Scientist: The target is a bacterial Phage-Barnase-EndoU-ColicinE5/D-RelE like nuclease 3 domain-containing protein.

Target sequence: MENKWIFETVDYKGTPVVLSRDTWHTKAGNDKEGTHPEIRDYLEDVKTTVEAPDLVSRSTRDERSCIFYKLRIGRGVFAGKHLVVVVKYVKETTGLKGYVSTMYISRNVYSKGVQLWPEKKIQTK

Starting minibinder: SEDERLYKMVENFAIENGGKLDVPKLKKMLRKKGYSEKEIEKLVILYMLIVRQMRGEDDPEVVELLDNQ

The two are predicted to dock like this:
């Protein structure tokens, strides 16, 4: 049986999130070089990043997209590097659902949009 | 560690090559140093990541633009 989804999970707020087989193969590659081939050994880490991220910010390019980070989880030659997962949320008849749109390894955290997680505390006197 | 040495070797190559991607040239250097094809495959992936970082192309908003081309 062919399964369209590499995984089906929930994000840190309990919203359903899926990663399609097509997206995974485009990014990680199969027998050919993908756009982000460094992610090949990090599939379980991608899932965990969605479920329990260290940082989430809103994309400034697409307000329906959120940028998830898992910090310093790289291994081997990627030691000290971060995992980035971008999830686009779509309102469907069954409710809100997230679709992983890209994933890759980065040395930097670019938090330009509104930080959604962790929640920032308001300073009080 | 050996991983830190490998990272630095590839980073230095990328810097010396002006931050430009030249996979055939990297492979030639690695073969001359005696790396296996399996090791070379991994180091090429690292090389592509380093070059992208030097260009600032690890910013998710830049990645979104490049992925749509």
């Amino acid at each position: 049986m062919e399964n369209k989804w590499i995984f089906e999970t929930v994000d840190y707020k309990g919203t359903p999130v899926v990663l399609s087989r097509d997206t995974w193969h485009t990014k990680a590659g199969n027998d050919k070089e993908g756009t982000h081939p460094e992610i090949r050994d990090y599939l379980e880490d991608v899932k965990t990043t969605v479920e329990a991220p260290d940082l989430v910010s809103r994309s400034t390019r697409d307000e329906r997209s959120c940028i998830f980070y898992k910090l310093r989880i790289g291994r081997g030659v990627f030691a000290g590097k971060h995992l980035v997962v971008v999830v686009k949320y779509v309102k469907e008849t069954t409710g809100l659902k997230g679709y992983v749109s890209t994933m890759y390894i980065s040395r930097n955290v670019y938090s330009k949009g509104v930080q959604l997680w962790p929640e920032k505390k308001i300073q009080t006197k | 560690s050996e991983d830190e040495r490998l990272y630095k070797m590839v980073e230095n190559f990328a810097i010396e090559n002006g931050g430009k991607l030249d996979v055939p040239k990297l492979k030639k250097m690695l073969r001359k140093k005696g790396y296996s094809e399996k090791e070379i495959e991994k180091l090429v992936i690292l090389y592509m990541l380093i070059v992208r970082q030097m260009r600032g192309e690890d910013d998710p908003e830049v990645v979104e633009l490049l992925d749509n081309q």

Colleague: All structures and outcomes here are computational predictions, assessed at the binding interface, rather than measurements.

Scientist: The first design makes R52H, Q53N and V63M. In binder helix 3, Arg52 hydrogen-bonds to target His36 and Gln53 to the backbone of target Arg107. In helix 4, Val63 rests on target Tyr104. What happens?

Colleague: Affinity is expected to be greatly reduced, so the starting binder remains the reference. His52 has no stable partner, and Asn53 touches Arg107 without the hydrogen bond. These shorter side chains probably lack reach, although Met63 meets both Tyr104 and His36.

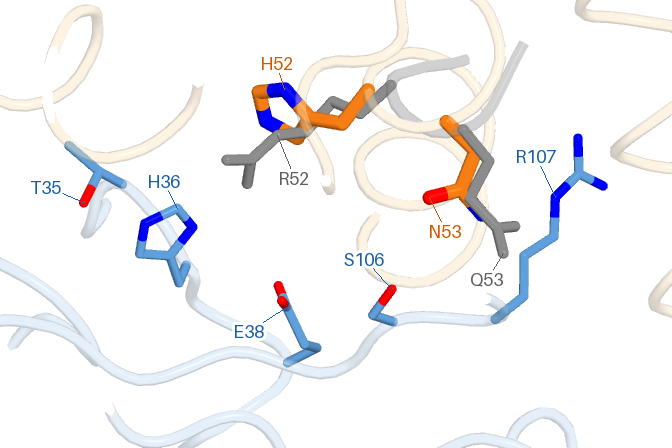
Q53N and R52H, with old side chains gray, new ones orange, and target residues including His36 and Arg107 blue. Only one of the repeated predictions is pictured each time, with dashes for its possible hydrogen bonds; the discussion ignores those that don't recur across predictions.

Scientist: What about D3E, E61R and L65Q? Asp3 in helix 1 touches target Gly76 and Val77. In helix 4, Glu61 hydrogen-bonds to target Thr60, and both it and Leu65 lie against target Arg61.

Colleague: They are expected to reduce affinity sharply. Glu3 and Gln65 keep the same neighbors, but the binder's new arginine loses the Thr60 bonds and approaches target Lys112, whose salt bridge to binder Asp59 disappears. Charge repulsion is a plausible cause.

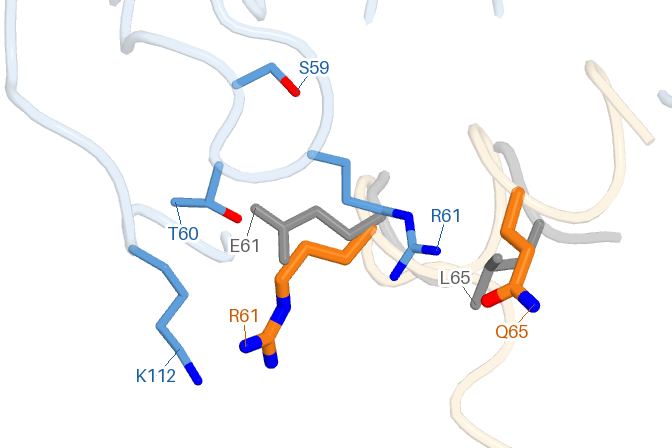
E61R and L65Q with target Thr60, Arg61 and Lys112.

Scientist: And D58H with L65E? Asp58, in the binder loop before helix 4, hydrogen-bonds to target Ser106, Asn108 and Tyr110, while Leu65 touches target Arg61.

Colleague: This pair is expected to enhance affinity, and the design becomes the reference. Glu65 forms a salt bridge with target Arg61. His58 gives up those side-chain bonds but keeps a backbone bond to target Tyr104. The new charge pair may outweigh the loss, though neither substitution is isolated.

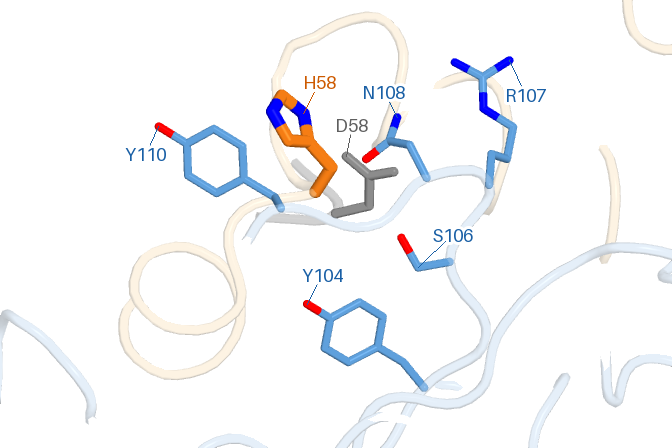
D58H with target Tyr104, Ser106, Asn108 and Tyr110.

Scientist: Next are L49P and E65P. Leu49 in helix 3 sits against target Glu38, Ile105 and Arg107, and Glu65 holds that salt bridge.

Colleague: Expected affinity is greatly reduced, and no reliable bound arrangement emerges. Proline lacks the backbone hydrogen that a helix needs, so both helices may be distorted.

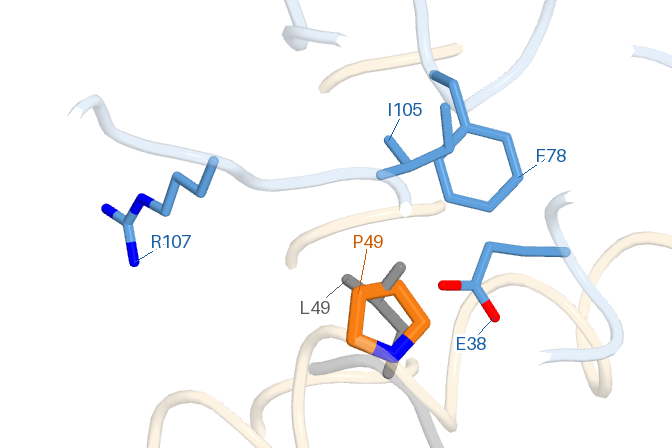
L49P with target Glu38, Phe78, Ile105 and Arg107.

Scientist: How do L43F and I45Y fare in helix 3? Leu43 only grazes target Val77, while Ile45 rests on target Pro37 and Glu38.

Colleague: They are expected to reduce affinity severely. The binder cannot be placed with confidence, so contacts offer no explanation, though the aromatic rings may be too bulky.

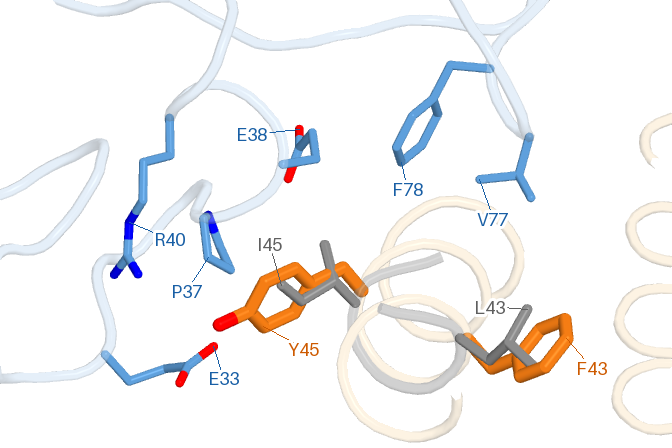
I45Y and L43F with target Pro37, Glu38, Val77 and Phe78.

Scientist: Consider L49W and E64N. Leu49 contacts target Glu38, Ile105 and Arg107, and Glu64 in helix 4 hydrogen-bonds to target Ser101.

Colleague: Enhanced affinity is expected, making this the reference. Trp49 keeps leucine's partners, adds target Phe78 and Lys81, and hydrogen-bonds to the Ile105 backbone. Asn64 lies against target Val86. Tryptophan's broad ring and NH donor seem suited to this partly hydrophobic patch, although either substitution could contribute.

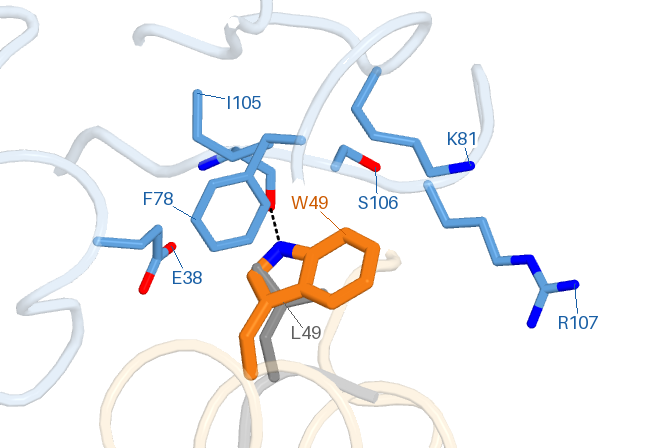
L49W with target Glu38, Phe78, Lys81 and Ile105.

Scientist: What follows from I45D, W49M and D59Y? Ile45 touches target Pro37 and Glu38, Trp49 covers that patch, and loop residue Asp59 touches target Tyr110 and pairs with target Lys112.

Colleague: The combination is expected to reduce affinity greatly. The binder shifts, Met49 loses the Lys81 contact and Ile105 bond, and Tyr59 cannot form the salt bridge. Asp45 gains one with target Arg40, apparently too little compensation.

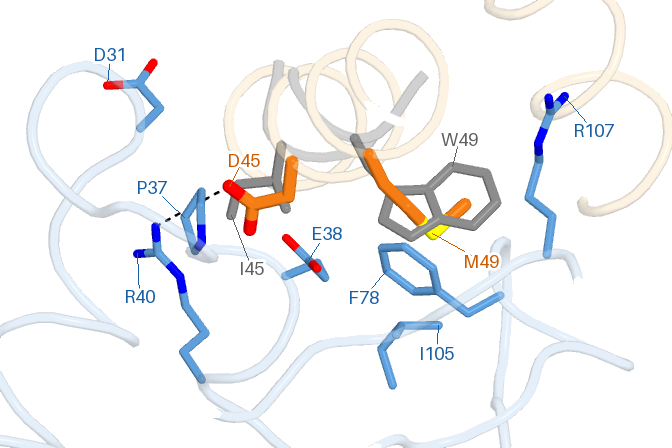
W49M and I45D with target Glu38, Arg40, Phe78 and Ile105.

Scientist: And L6V with N68Q? Leu6 in helix 1 brushes target Val77, while Asn68 in helix 4 has no regular partner.

Colleague: These are expected to reduce affinity. Val6 settles against Val77, Gln68 stays free, and binder Arg52 gains a bond to the backbone of target Thr35. The contacts do not explain the decline.

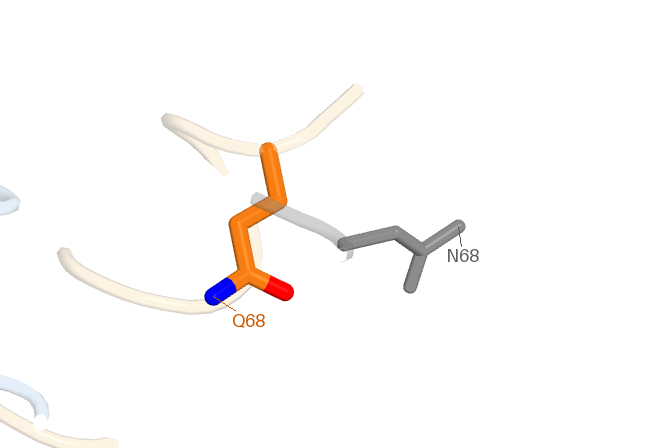
N68Q, with the old binder laid onto the new pose and no target residue close enough to draw.

Scientist: Then R52Y and L66H? In this reference, Arg52 forms a salt bridge with target Glu38, and Leu66 in helix 4 makes no lasting target contact.

Colleague: A large reduction in affinity is expected. Tyr52 merely skims target Thr35, and His66 meets target Tyr110. The binder moves, and its His58 loses contact with Tyr110 and the bond to target Tyr104. As with histidine earlier, losing arginine's long, charged side chain may be costly.

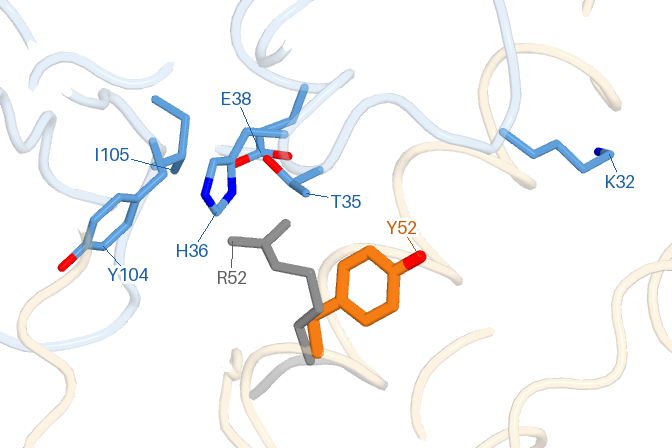
R52Y with target Thr35, His36 and Glu38.

Scientist: What about L6K, V63A and N64E? Leu6 grazes target Val77, Val63 rests on target Tyr104, and Asn64 on target Val86.

Colleague: Together they are expected to reduce affinity. Lys6 remains peripheral, Glu64 hydrogen-bonds to target Ser59, and binder Glu11 loses a salt bridge with target Arg107. Ala63 still meets Tyr104 but probably covers less of its ring.

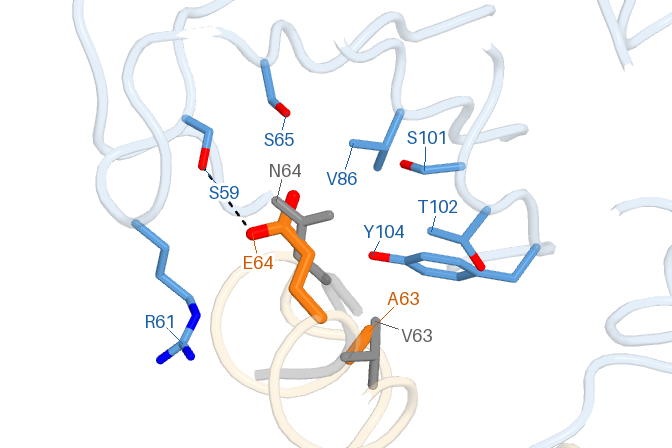
N64E and V63A with target Ser59, Val86 and Tyr104.

Scientist: Take Q53R, E61Q and E65D. Gln53 hydrogen-bonds to target Arg107, and Glu61 to target Ser59, Thr60 and the Arg61 backbone. Glu65 currently lacks a stable partner.

Colleague: Affinity is expected to be reduced. Asp65 pairs with target Arg61, but Gln61 loses the hydrogen bonds, and Arg53 brings positive charge near Arg107. Either drawback could be responsible.

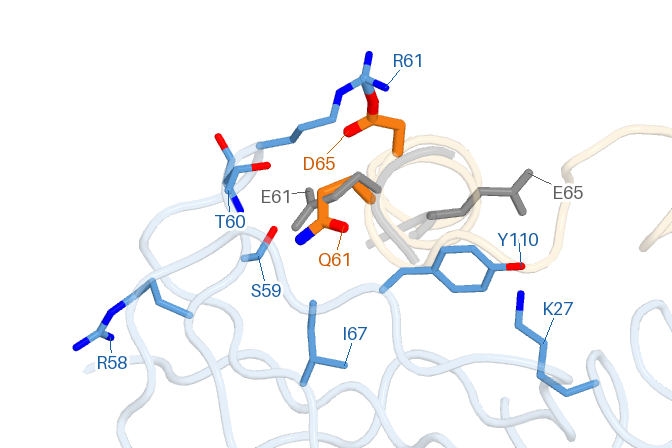
E61Q and E65D with target Ser59, Thr60 and Arg61.

Scientist: How about Y35F, Q53R and H58D? Loop residue Tyr35 has no consistent target contact, and Gln53 bonds to target Arg107. His58 bonds to target Tyr104 and the Arg107 backbone, and touches target Tyr110.

Colleague: This design is expected to enhance affinity and becomes the reference. Asp58 keeps those contacts and adds hydrogen bonds to target Asn108 and Tyr110. Arg53 now bonds to the backbone of target Ile105, while Phe35 stays uninvolved. Aspartate plausibly suits this target loop's hydrogen-bond donors, but the reverse substitution also appears in an improved design, and Q53R in a poorer one, so context seems to matter.

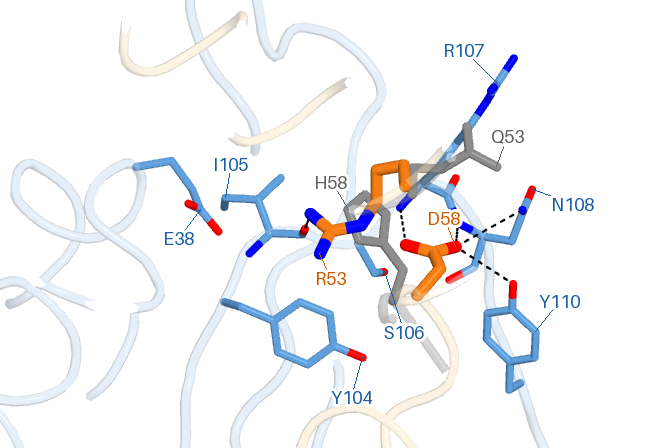
H58D and Q53R with target Ile105, Arg107, Asn108 and Tyr110.

Scientist: And E41A with N64E? Glu41 in helix 3 has no steady partner, while Asn64 touches target Val86 and Thr102 and bonds to target Ser101.

Colleague: Expected affinity is essentially unchanged, so the reference stays. Glu64 retains Val86 and Ser101 and forms a salt bridge with target Arg61, but binder Glu61 loses target Ser59 and Ile67. The effects may cancel.

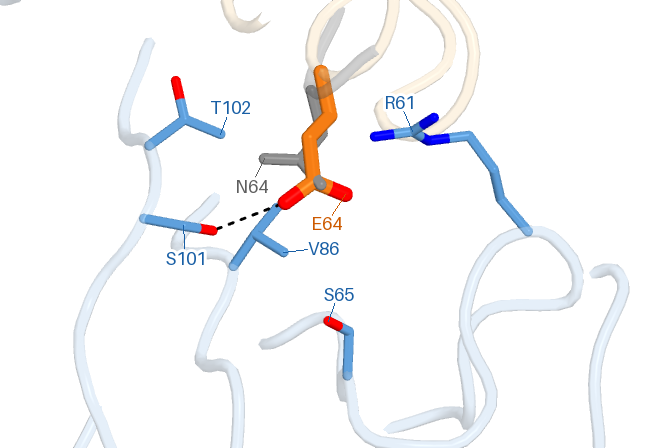
N64E with target Arg61, Val86 and Ser101.

Scientist: What do D3Q and W49Q do? Asp3 lies against target Gly76 and Val77, and Trp49 spans target Glu38, Phe78, Lys81, Ile105 and Arg107.

Colleague: They are expected to reduce affinity drastically, leaving no trustworthy model of the complex. Glutamine probably cannot replace tryptophan's broad surface, though D3Q may share the blame.

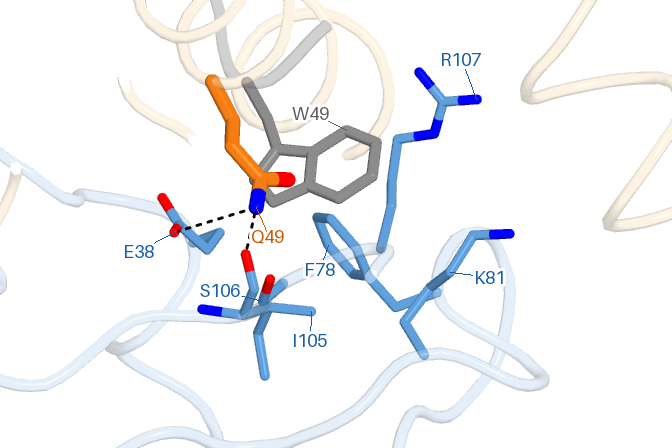
W49Q with target Phe78, Lys81, Ile105 and Arg107.

Scientist: Now E41G, I45M and R52M, all in helix 3. Glu41 lacks a stable partner, Ile45 touches target Pro37 and Glu38, and Arg52 bonds to the backbone of target Thr35.

Colleague: Reduced affinity is expected. Met45 keeps isoleucine's neighbors, but Met52 cannot make the Thr35 bond, and binder Asp58 loses its bond to target Tyr110. Those losses may matter, and glycine could also loosen the helix.

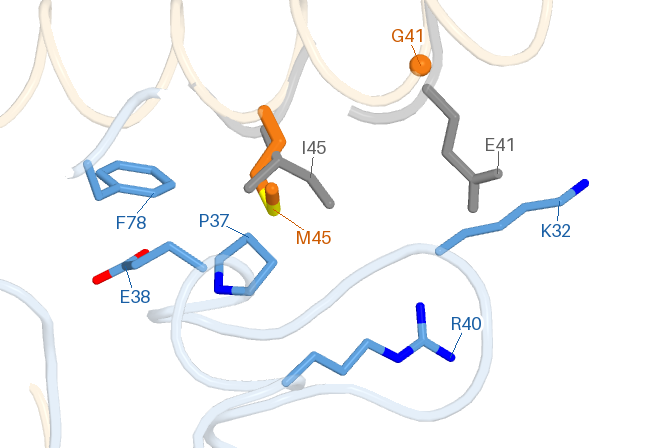
I45M and E41G with target Pro37, Glu38 and Arg40.

Scientist: What of V62Q and D67Y in helix 4? Val62 brushes target Arg61, while Asp67 touches target Lys27 and hydrogen-bonds to target His36 and Thr102.

Colleague: They are expected to leave affinity about the same, and are not kept. Gln62 has no regular partner, and Tyr67 instead bonds to target Ser59 and leans on target Arg61. Binder Glu65 takes up a bond to His36, which may help compensate.

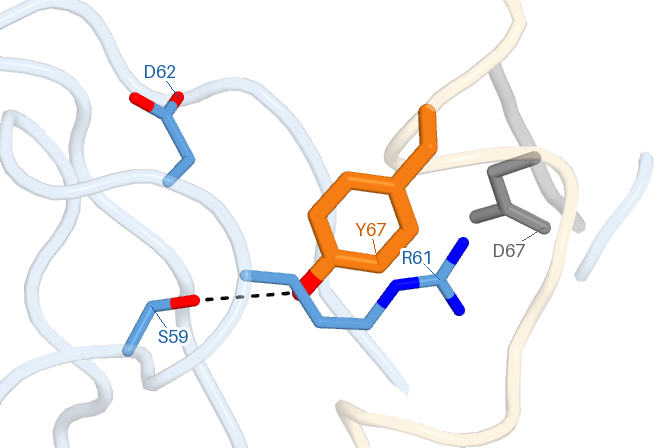
D67Y with target Ser59, Arg61 and Asp62, the old binder laid onto the new pose.

Scientist: And L6K, E41A and N64E together? Leu6 skims target Val77, Glu41 has no stable contact, and Asn64 meets target Val86, Ser101 and Thr102.

Colleague: No real change in affinity is expected, and the reference stands. Lys6 and Ala41 remain peripheral, while Glu64 touches target Arg61 and Val86 and keeps the Ser101 bond. E41A with N64E is already neutral, so L6K appears tolerated. That points toward V63A in the earlier decline with L6K and N64E, although the reference differs.

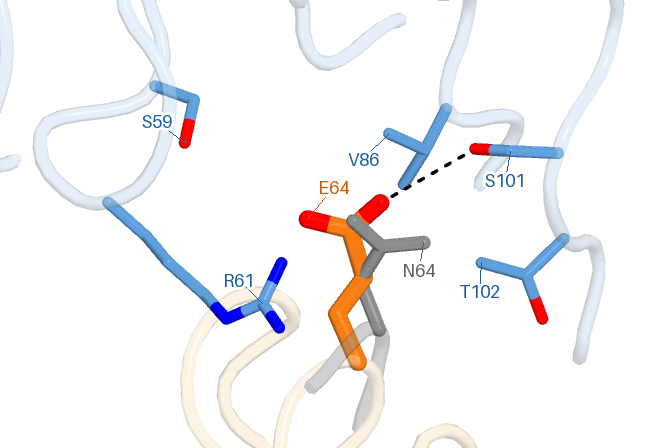
N64E with target Ser59, Arg61, Val86 and Ser101.

Scientist: Which design is best overall?

Colleague: The current reference, which is expected to enhance affinity greatly over the start. It carries Y35F, L49W, Q53R, E64N and L65E, with Asp58 restored.

Its sequence is: SEDERLYKMVENFAIENGGKLDVPKLKKMLRKKGFSEKEIEKLVILYMWIVRRMRGEDDPEVVNELDNQ

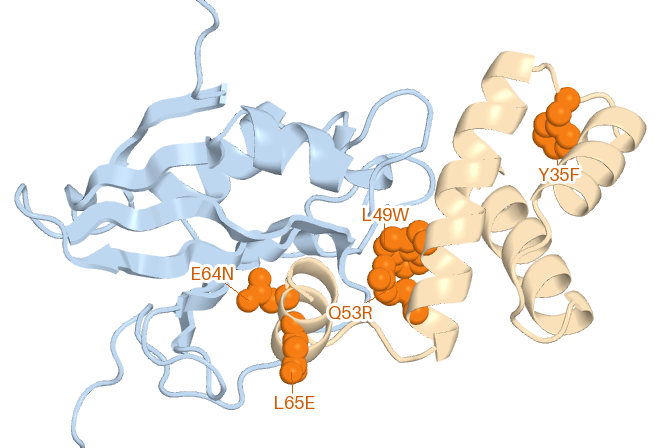
The final complex, with the target pale blue, the binder pale orange, and side chains that differ from the start as orange spheres.

Scientist: What does this target want from a binder?

Colleague: On helix 3, the predictions favor tryptophan at 49, covering the patch around target Phe78 and Ile105, beside moderately sized hydrophobic residues, Ile45 and Leu46. Long hydrogen-bond donors at 52 and 53, here arginines, reach the target backbone.

In the binder loop, they favor Asp58 for bonding to target Asn108 and Tyr110, and Asp59 opposite target Lys112. Helix 4 does best with Glu61 at target Ser59 and Thr60, Pro60 and Val63 against target Tyr104, and Glu65 near target Arg61. Binder positions 41, 62, 64 and 67 appear to allow some variation.

The predictions disfavor prolines within these helices, added aromatic bulk at 43 and 45 together, replacing Trp49 or Arg52, and losing the negative charge at 59 or 61. Because the substitutions come in groups, these individual preferences remain inferences.